The target is a phosphorelay intermediate protein from Dikarya.

Target sequence: MTTLESLPEDVIDIEVFGQLLEMDEEDEREFSQSLVWNYFEQAESTFASMDTALAEKNLQELSTLGHFLKGSSAAVGVIKVRDSCEAMQHYGKQFDADADSPIDEETALSKLTQRLSSVKEEYREAEKVLRTFFGA

Starting nanobody, numbered sequentially along the chain: QVQLQESGGGLVQAGGSLRLSCAASGSIFPYIGMGWYRQAPGKQRELVAAIFNGGDTHYANSVKGRFTISRDNAANTVYLQMNSLKPEDTAVYYCNVGDFPFLPSTDGYWGQGTQVTVSS

Here is the predicted structure of the unmutated complex.
Amino acid sequence: MTTLESLPEDVIDIEVFGQLLEMDEEDEREFSQSLVWNYFEQAESTFASMDTALAEKNLQELSTLGHFLKGSSAAVGVIKVRDSCEAMQHYGKQFDADADSPIDEETALSKLTQRLSSVKEEYREAEKVLRTFFGA
Amino acid sequence: QVQLQESGGGLVQAGGSLRLSCAASGSIFPYIGMGWYRQAPGKQRELVAAIFNGGDTHYANSVKGRFTISRDNAANTVYLQMNSLKPEDTAVYYCNVGDFPFLPSTDGYWGQGTQVTVSS
Repeated sequence: MTTLESLPEDVIDIEVFGQLLEMDEEDEREFSQSLVWNYFEQAESTFASMDTALAEKNLQELSTLGHFLKGSSAAVGVIKVRDSCEAMQHYGKQFDADADSPIDEETALSKLTQRLSSVKEEYREAEKVLRTFFGA
Repeated sequence: QVQLQESGGGLVQAGGSLRLSCAASGSIFPYIGMGWYRQAPGKQRELVAAIFNGGDTHYANSVKGRFTISRDNAANTVYLQMNSLKPEDTAVYYCNVGDFPFLPSTDGYWGQGTQVTVSS
């Protein structure tokens, strides 16, 4: 059984993920594994929806999807995806939170295109780490 | 925004059955799942059963084999069938939708609760 302390802390928020593991009964990981596997399904479905919204240049939908996946990623402790989704949520509102400034539609779409590509890689890193943790 | 309404609680003799319902208004699709929790007097709230968006279920060991959680997506409603009830099941039962509320960084919604009392 992989220990909590062996997880890479720049990928997984150990405090949050540890709280999720506390929902499991005595030496079991059934509930936490089910929650994480359902997160995987939701994340992959959300990325597919983001691809569609981006192709349609639908900034509002991208912001809504970013907000949704940010919440789900925060609940599991998937740090990089949470942070990328927060940035994407703001780009969909034509705002760059890091620069603390509004951006035009063309710039927002460009930043969303780049960020969507990188968040999928961040997700796959976290997915691999979590699948290894549960022995799958 | 989601609002939850529990129903189906009441007084029942040990060995009896009750069926709890939780009707949701608003979209619950973005959340990981729905669950039932209970809180007995003087005790902490505990998870009883959960049903995830994909249909997987989870039960606390104390209720396995006696309780069944199910979901009617068309009615936006989650049910808890409680059989072989024991006095120890006496509690206020709460419905929850979200990422399960003891995770402080998550959004979630609770119902107001429904009382279940099991007499010996």

All structures and outcomes here are computed predictions, untested by experiment.

## Trial 1: I32F

The I32F swap in CDR1 was predicted to be inconsequential. The binder's Ile32 had only grazed target Leu35, Asn38 and Gln42, whereas the larger phenylalanine lay against Asn38, Tyr39 and Gln42. Closer contact brought no clear gain, so the starting nanobody remained the working design.

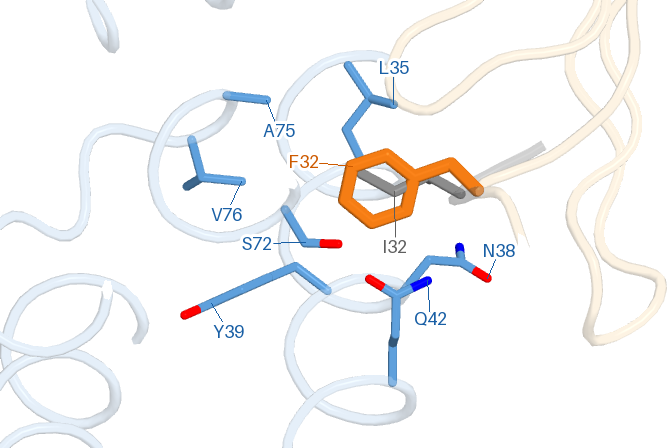
I32F is shown with the old side chain in gray, the new one in orange, and target residues including Asn38, Tyr39 and Gln42 in blue. Dashes in these pictures mark polar contacts in a single prediction; a bond that most other predictions lack is treated as absent in the text.

## Trial 2: F52S

With F52S in CDR2, modelled target engagement fell far below that of the working design. The binder's Phe52 had rested on target Ser34, Leu35 and Asn38, along one helix. The variant could not be placed reliably on the target, but a small, polar serine probably could not cover the surface that the ring had buried.

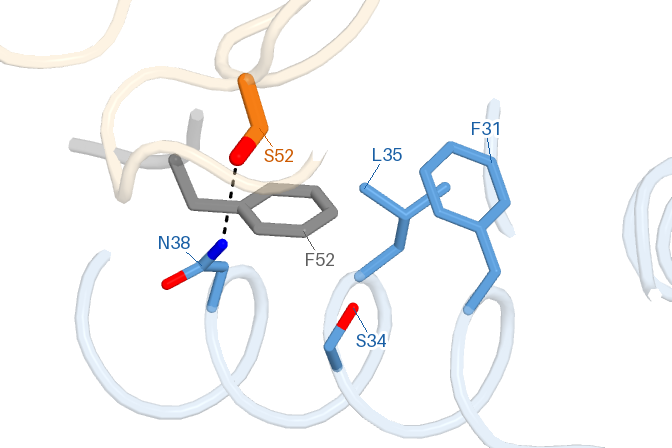
F52S is shown beside target Phe31, Ser34, Leu35 and Asn38.

## Trial 3: L103Q

When L103Q was introduced in CDR3, predicted binding was impaired. The binder's Leu103 had leaned against target Gln19, and the variant's placement was uncertain. Even a polar residue such as Gln19 offers a hydrocarbon stem, which leucine may have covered better than a second glutamine could.

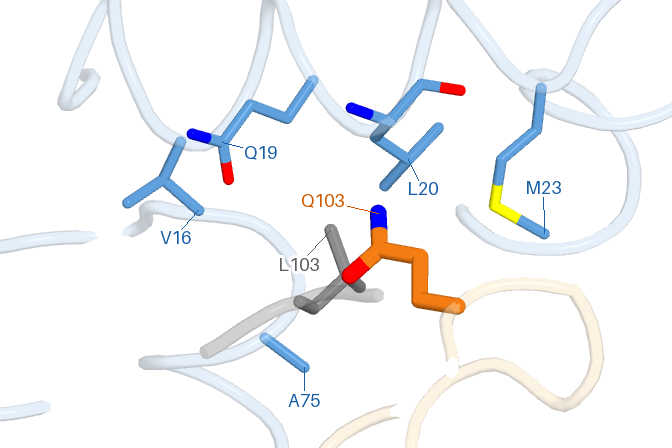
The L103Q variant is laid onto the earlier pose, near target Gln19, Leu20 and Met23.

## Trial 4: F52T and F102D

F52T and F102D together sent predicted binding far down. The binder gave up both the Phe52 ring on target Ser34, Leu35 and Asn38 and the CDR3 Phe102 ring on target Met23, and no dependable arrangement emerged. Small polar replacements probably buried less nonpolar surface, although the damage could not be divided between the swaps.

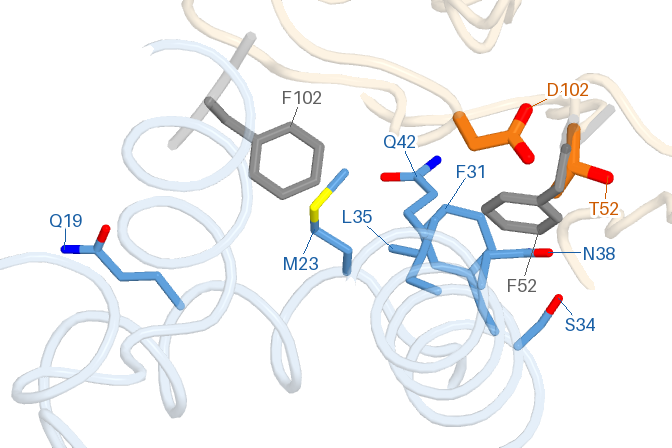
F52T and F102D are shown with target residues including Met23, Ser34, Leu35 and Asn38.

## Trial 5: I32V

The I32V swap undermined the modelled interaction. Valine is one carbon smaller than the binder's Ile32, which had brushed target Leu35, Asn38 and Gln42. Where the valine sat was unclear, and those faint original contacts did not explain the cost of so conservative a change.

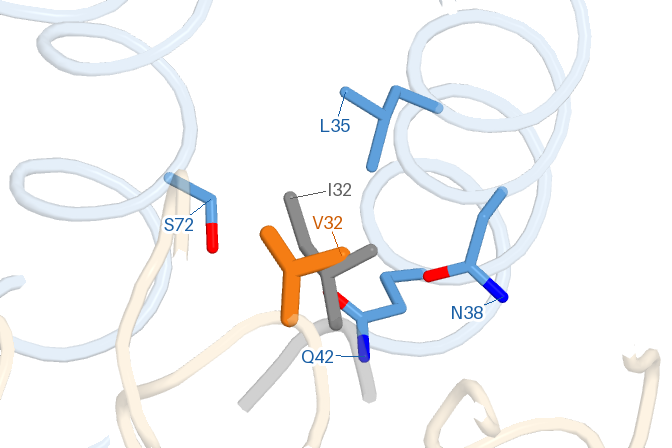
I32V is shown among target Leu35, Asn38, Gln42 and Ser72.

## Trial 6: F52S and G54R

The predicted affinity of the variant carrying F52S and G54R came out behind that of the working design. In CDR2, the ring covering target Ser34, Leu35 and Asn38 was again removed, while Gly54, at the edge of target Asn38, gained a long, positive side chain.

The setback was smaller than with F52S alone, suggesting that arginine compensated in part. Attraction to nearby target Glu41 was one possibility, but the binding geometry was too uncertain to confirm it.

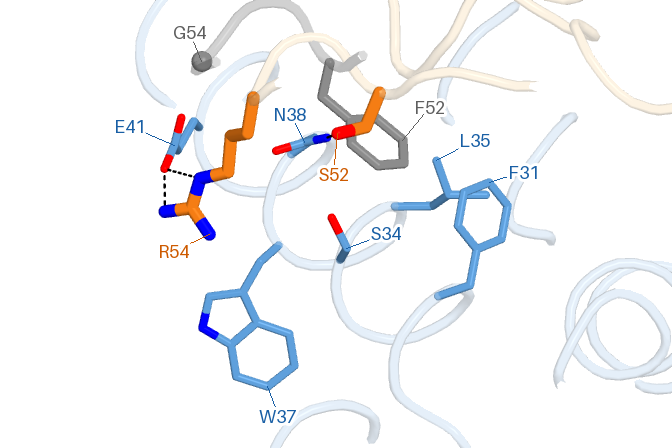
F52S and G54R are shown with target residues including Leu35, Trp37, Asn38 and Glu41.

## Trial 7: S105G

For S105G in CDR3, the computed verdict was neutral. Neither serine nor glycine at binder position 105 kept a lasting hold on the target, consistent with a side chain that contributed little to the interface. The swap was not carried forward.

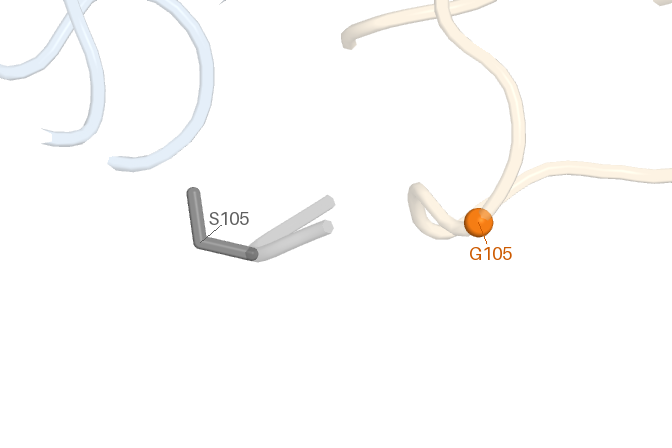
S105G is shown with the old binder laid onto the new pose and no target residue close enough to draw.

## Trial 8: D56N

The effect of D56N in CDR2 was reduced engagement in the prediction. The binder's Asp56 had made only glancing contact with target Asn38, and the variant had no well-defined placement. Asparagine keeps roughly the same shape but removes the charge and alters hydrogen bonding, so the carboxylate may have mattered.

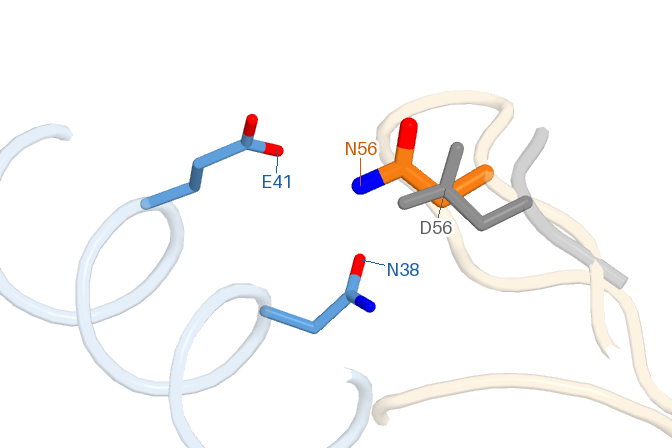
D56N is shown near target Asn38 and Glu41.

## Trial 9: D56E

When D56E was introduced, binding was again expected to weaken. Glutamate preserved the binder's negative charge near target Asn38 but lengthened the side chain, and its contacts could not be established. Together with D56N, this suggested that the position preferred both the charge and the short reach of aspartate.

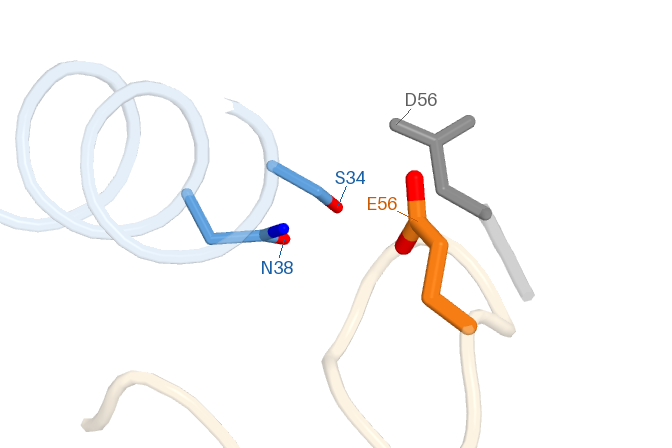
D56E is shown near target Ser34 and Asn38.

## Trial 10: G54E and Y59T

G54E and Y59T, both in CDR2, brought computed binding down sharply. The binder's Gly54 had just reached target Asn38, Tyr59 had no persistent target partner, and the variant's position was unresolved. The new glutamate may have been repelled by target Glu41, or losing tyrosine may have unsettled the nanobody itself. Neither swap was tried alone.

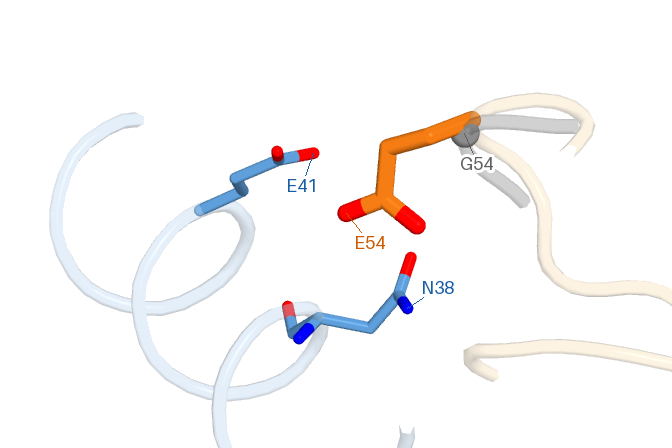
G54E is shown near target Asn38 and Glu41, with the variant laid onto the earlier pose.

## Trial 11: I32S

The I32S swap left the predicted strength of the interaction about the same. Serine gave up the light contacts with target Leu35, Asn38 and Gln42, while the binder's Phe100 gained contact with target Ser72, perhaps in compensation. Since phenylalanine and serine were tolerated but valine was not, position 32 followed no simple size rule. The working design was still the starting nanobody.

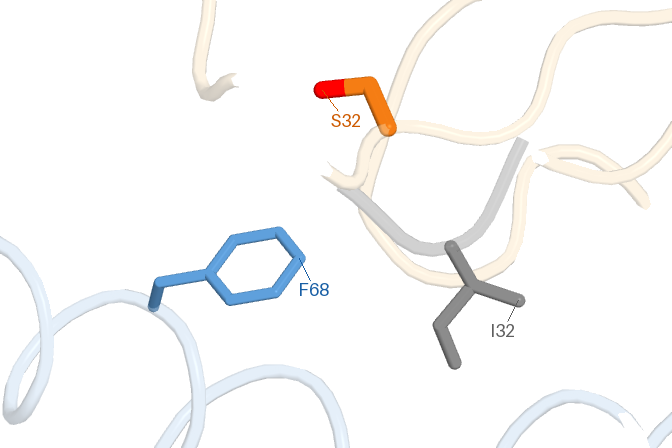
I32S is shown with target Phe68, the old binder laid onto the new pose.

## Trial 12: P101E

The P101E variant came out ahead in predicted affinity and became the working design. Neither proline nor glutamate at this CDR3 position engaged the target steadily. The contacts changed in CDR1 instead: the binder's Pro30 eased away from target Phe68, while its Tyr31 settled against target Gly71 and Ser72 and formed a backbone hydrogen bond with Ser72.

Proline restricts the backbone, so replacing it may have let the loops seat differently. A swap can thus matter through contacts made by other residues.

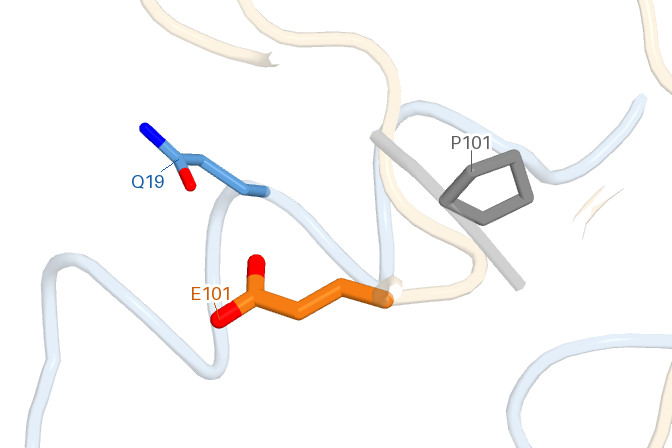
P101E is shown with target Gln19.

## Trial 13: P104V

P104V, added to the design carrying Glu101, was predicted to be strongly detrimental. This CDR3 position had no stable target contact before or after. Yet the binder's Phe29 came off target His67, and its Tyr31 lost both the contact with target Gly71 and the backbone hydrogen bond to Ser72. Pro104 may have held a loop shape that allowed CDR1 to seat, and it was retained.

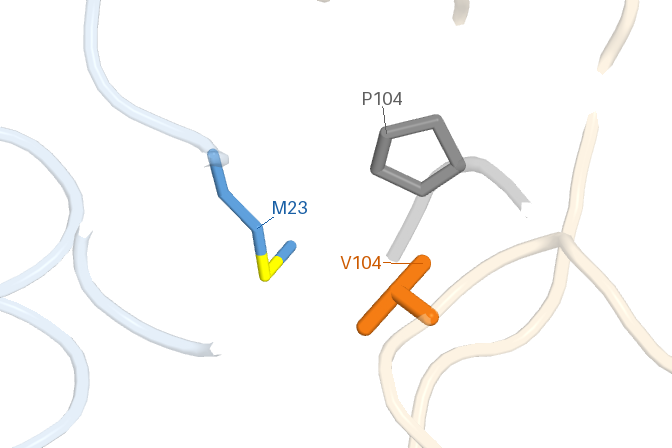
P104V is shown with target Met23, the old binder laid onto the new pose.

## Trial 14: P30G and H58Y

With P30G and H58Y, modelled engagement was greatly reduced relative to the working design. The binder's Pro30 in CDR1 had been skimming target Phe68, while His58 in CDR2 had nestled against target Glu30 and Phe31. The variant gave no trustworthy binding geometry. Glycine may have loosened CDR1, or the larger tyrosine may have fitted poorly, but their effects could not be separated.

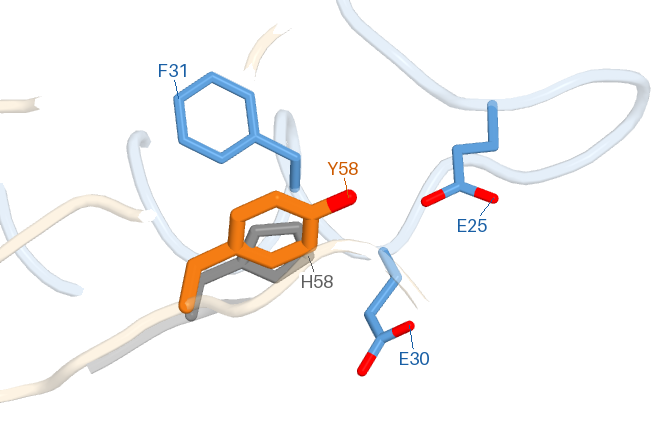
H58Y is shown near target Glu25, Glu30 and Phe31, with the variant laid onto the earlier pose.

## Trial 15: D99T and F102K

Together, D99T and F102K in CDR3 reinforced the predicted interaction, and both were kept. The binder's Asp99 had lacked a regular partner, whereas Thr99 lightly touched target Ala75. Its Phe102 had lain against target Met23, Phe31 and Leu35, whereas Lys102 only brushed Glu22 and Met23. The binder's Tyr31 also lost its close packing with target Ser72, though the backbone hydrogen bond remained.

These thinner contacts did not explain the gain. Removing a negative charge and adding a positive one may have suited the acidic target surface around Glu22, but neither swap could be credited alone.

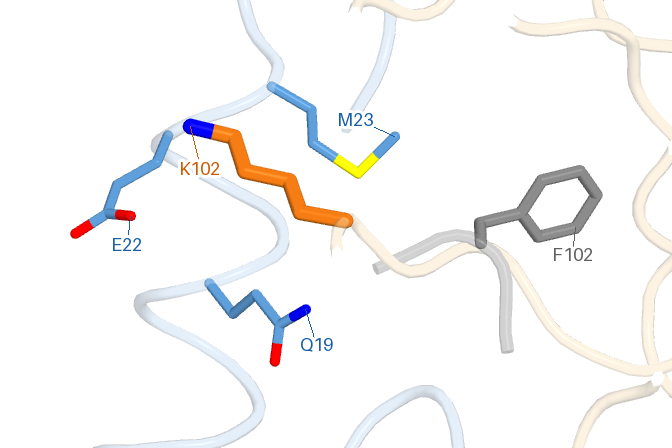
F102K is shown near target Gln19, Glu22 and Met23, with the old binder laid onto the new pose.

## What the predictions favored

The best design carried D99T, P101E and F102K. It was predicted to bind far better than the starting nanobody, and its interface was modelled with confidence.

Final sequence: QVQLQESGGGLVQAGGSLRLSCAASGSIFPYIGMGWYRQAPGKQRELVAAIFNGGDTHYANSVKGRFTISRDNAANTVYLQMNSLKPEDTAVYYCNVGTFEKLPSTDGYWGQGTQVTVSS

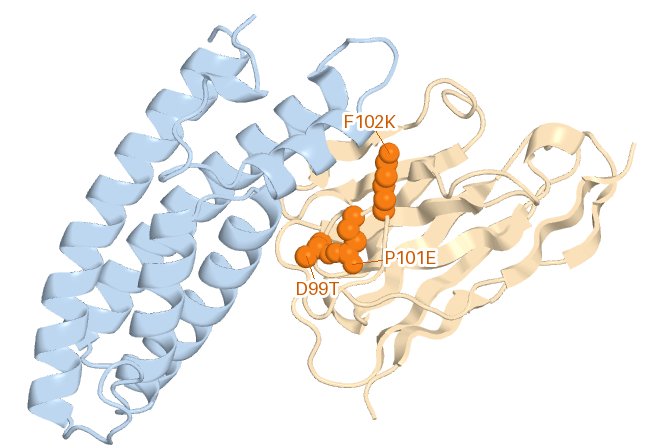
The whole final complex is shown with the target in pale blue, the binder in pale orange, and the side chains from D99T, P101E and F102K as orange spheres.

The predictions favored aromatic and nonpolar cover for the target's helical surface around Met23, Phe31 and Leu35. On the binder, Phe52 and Phe100 covered target Phe31 and Leu35, His58 met Glu30 and Phe31, and framework Tyr37 and Leu47 met Met23. The case for a large ring was clearest at position 52. Polar framework residues, never varied, complemented this patch: Asn61 hydrogen-bonded to target Glu25, and Lys64 formed a salt bridge with target Glu30.

CDR1 held a neighboring patch. Its Phe29 rested on target His67, Tyr31 lay on target Gly71 with backbone hydrogen bonds to Gln42 and Ser72, and Ile32 fitted against target Leu35, Ser72 and Ala75. In CDR3, the predictions preferred glutamate at 101, leucine at 103, proline at 104, and Thr99 paired with Lys102.

They argued against small polar residues at binder position 52, valine at 32, and even conservative replacements of Asp56. G54E with Y59T, and P30G with H58Y, were disfavored as pairs. Overall, they favored keeping the aromatic contacts of CDR2 intact and tuning the shape and charge of CDR3 while CDR1 stayed seated on the target.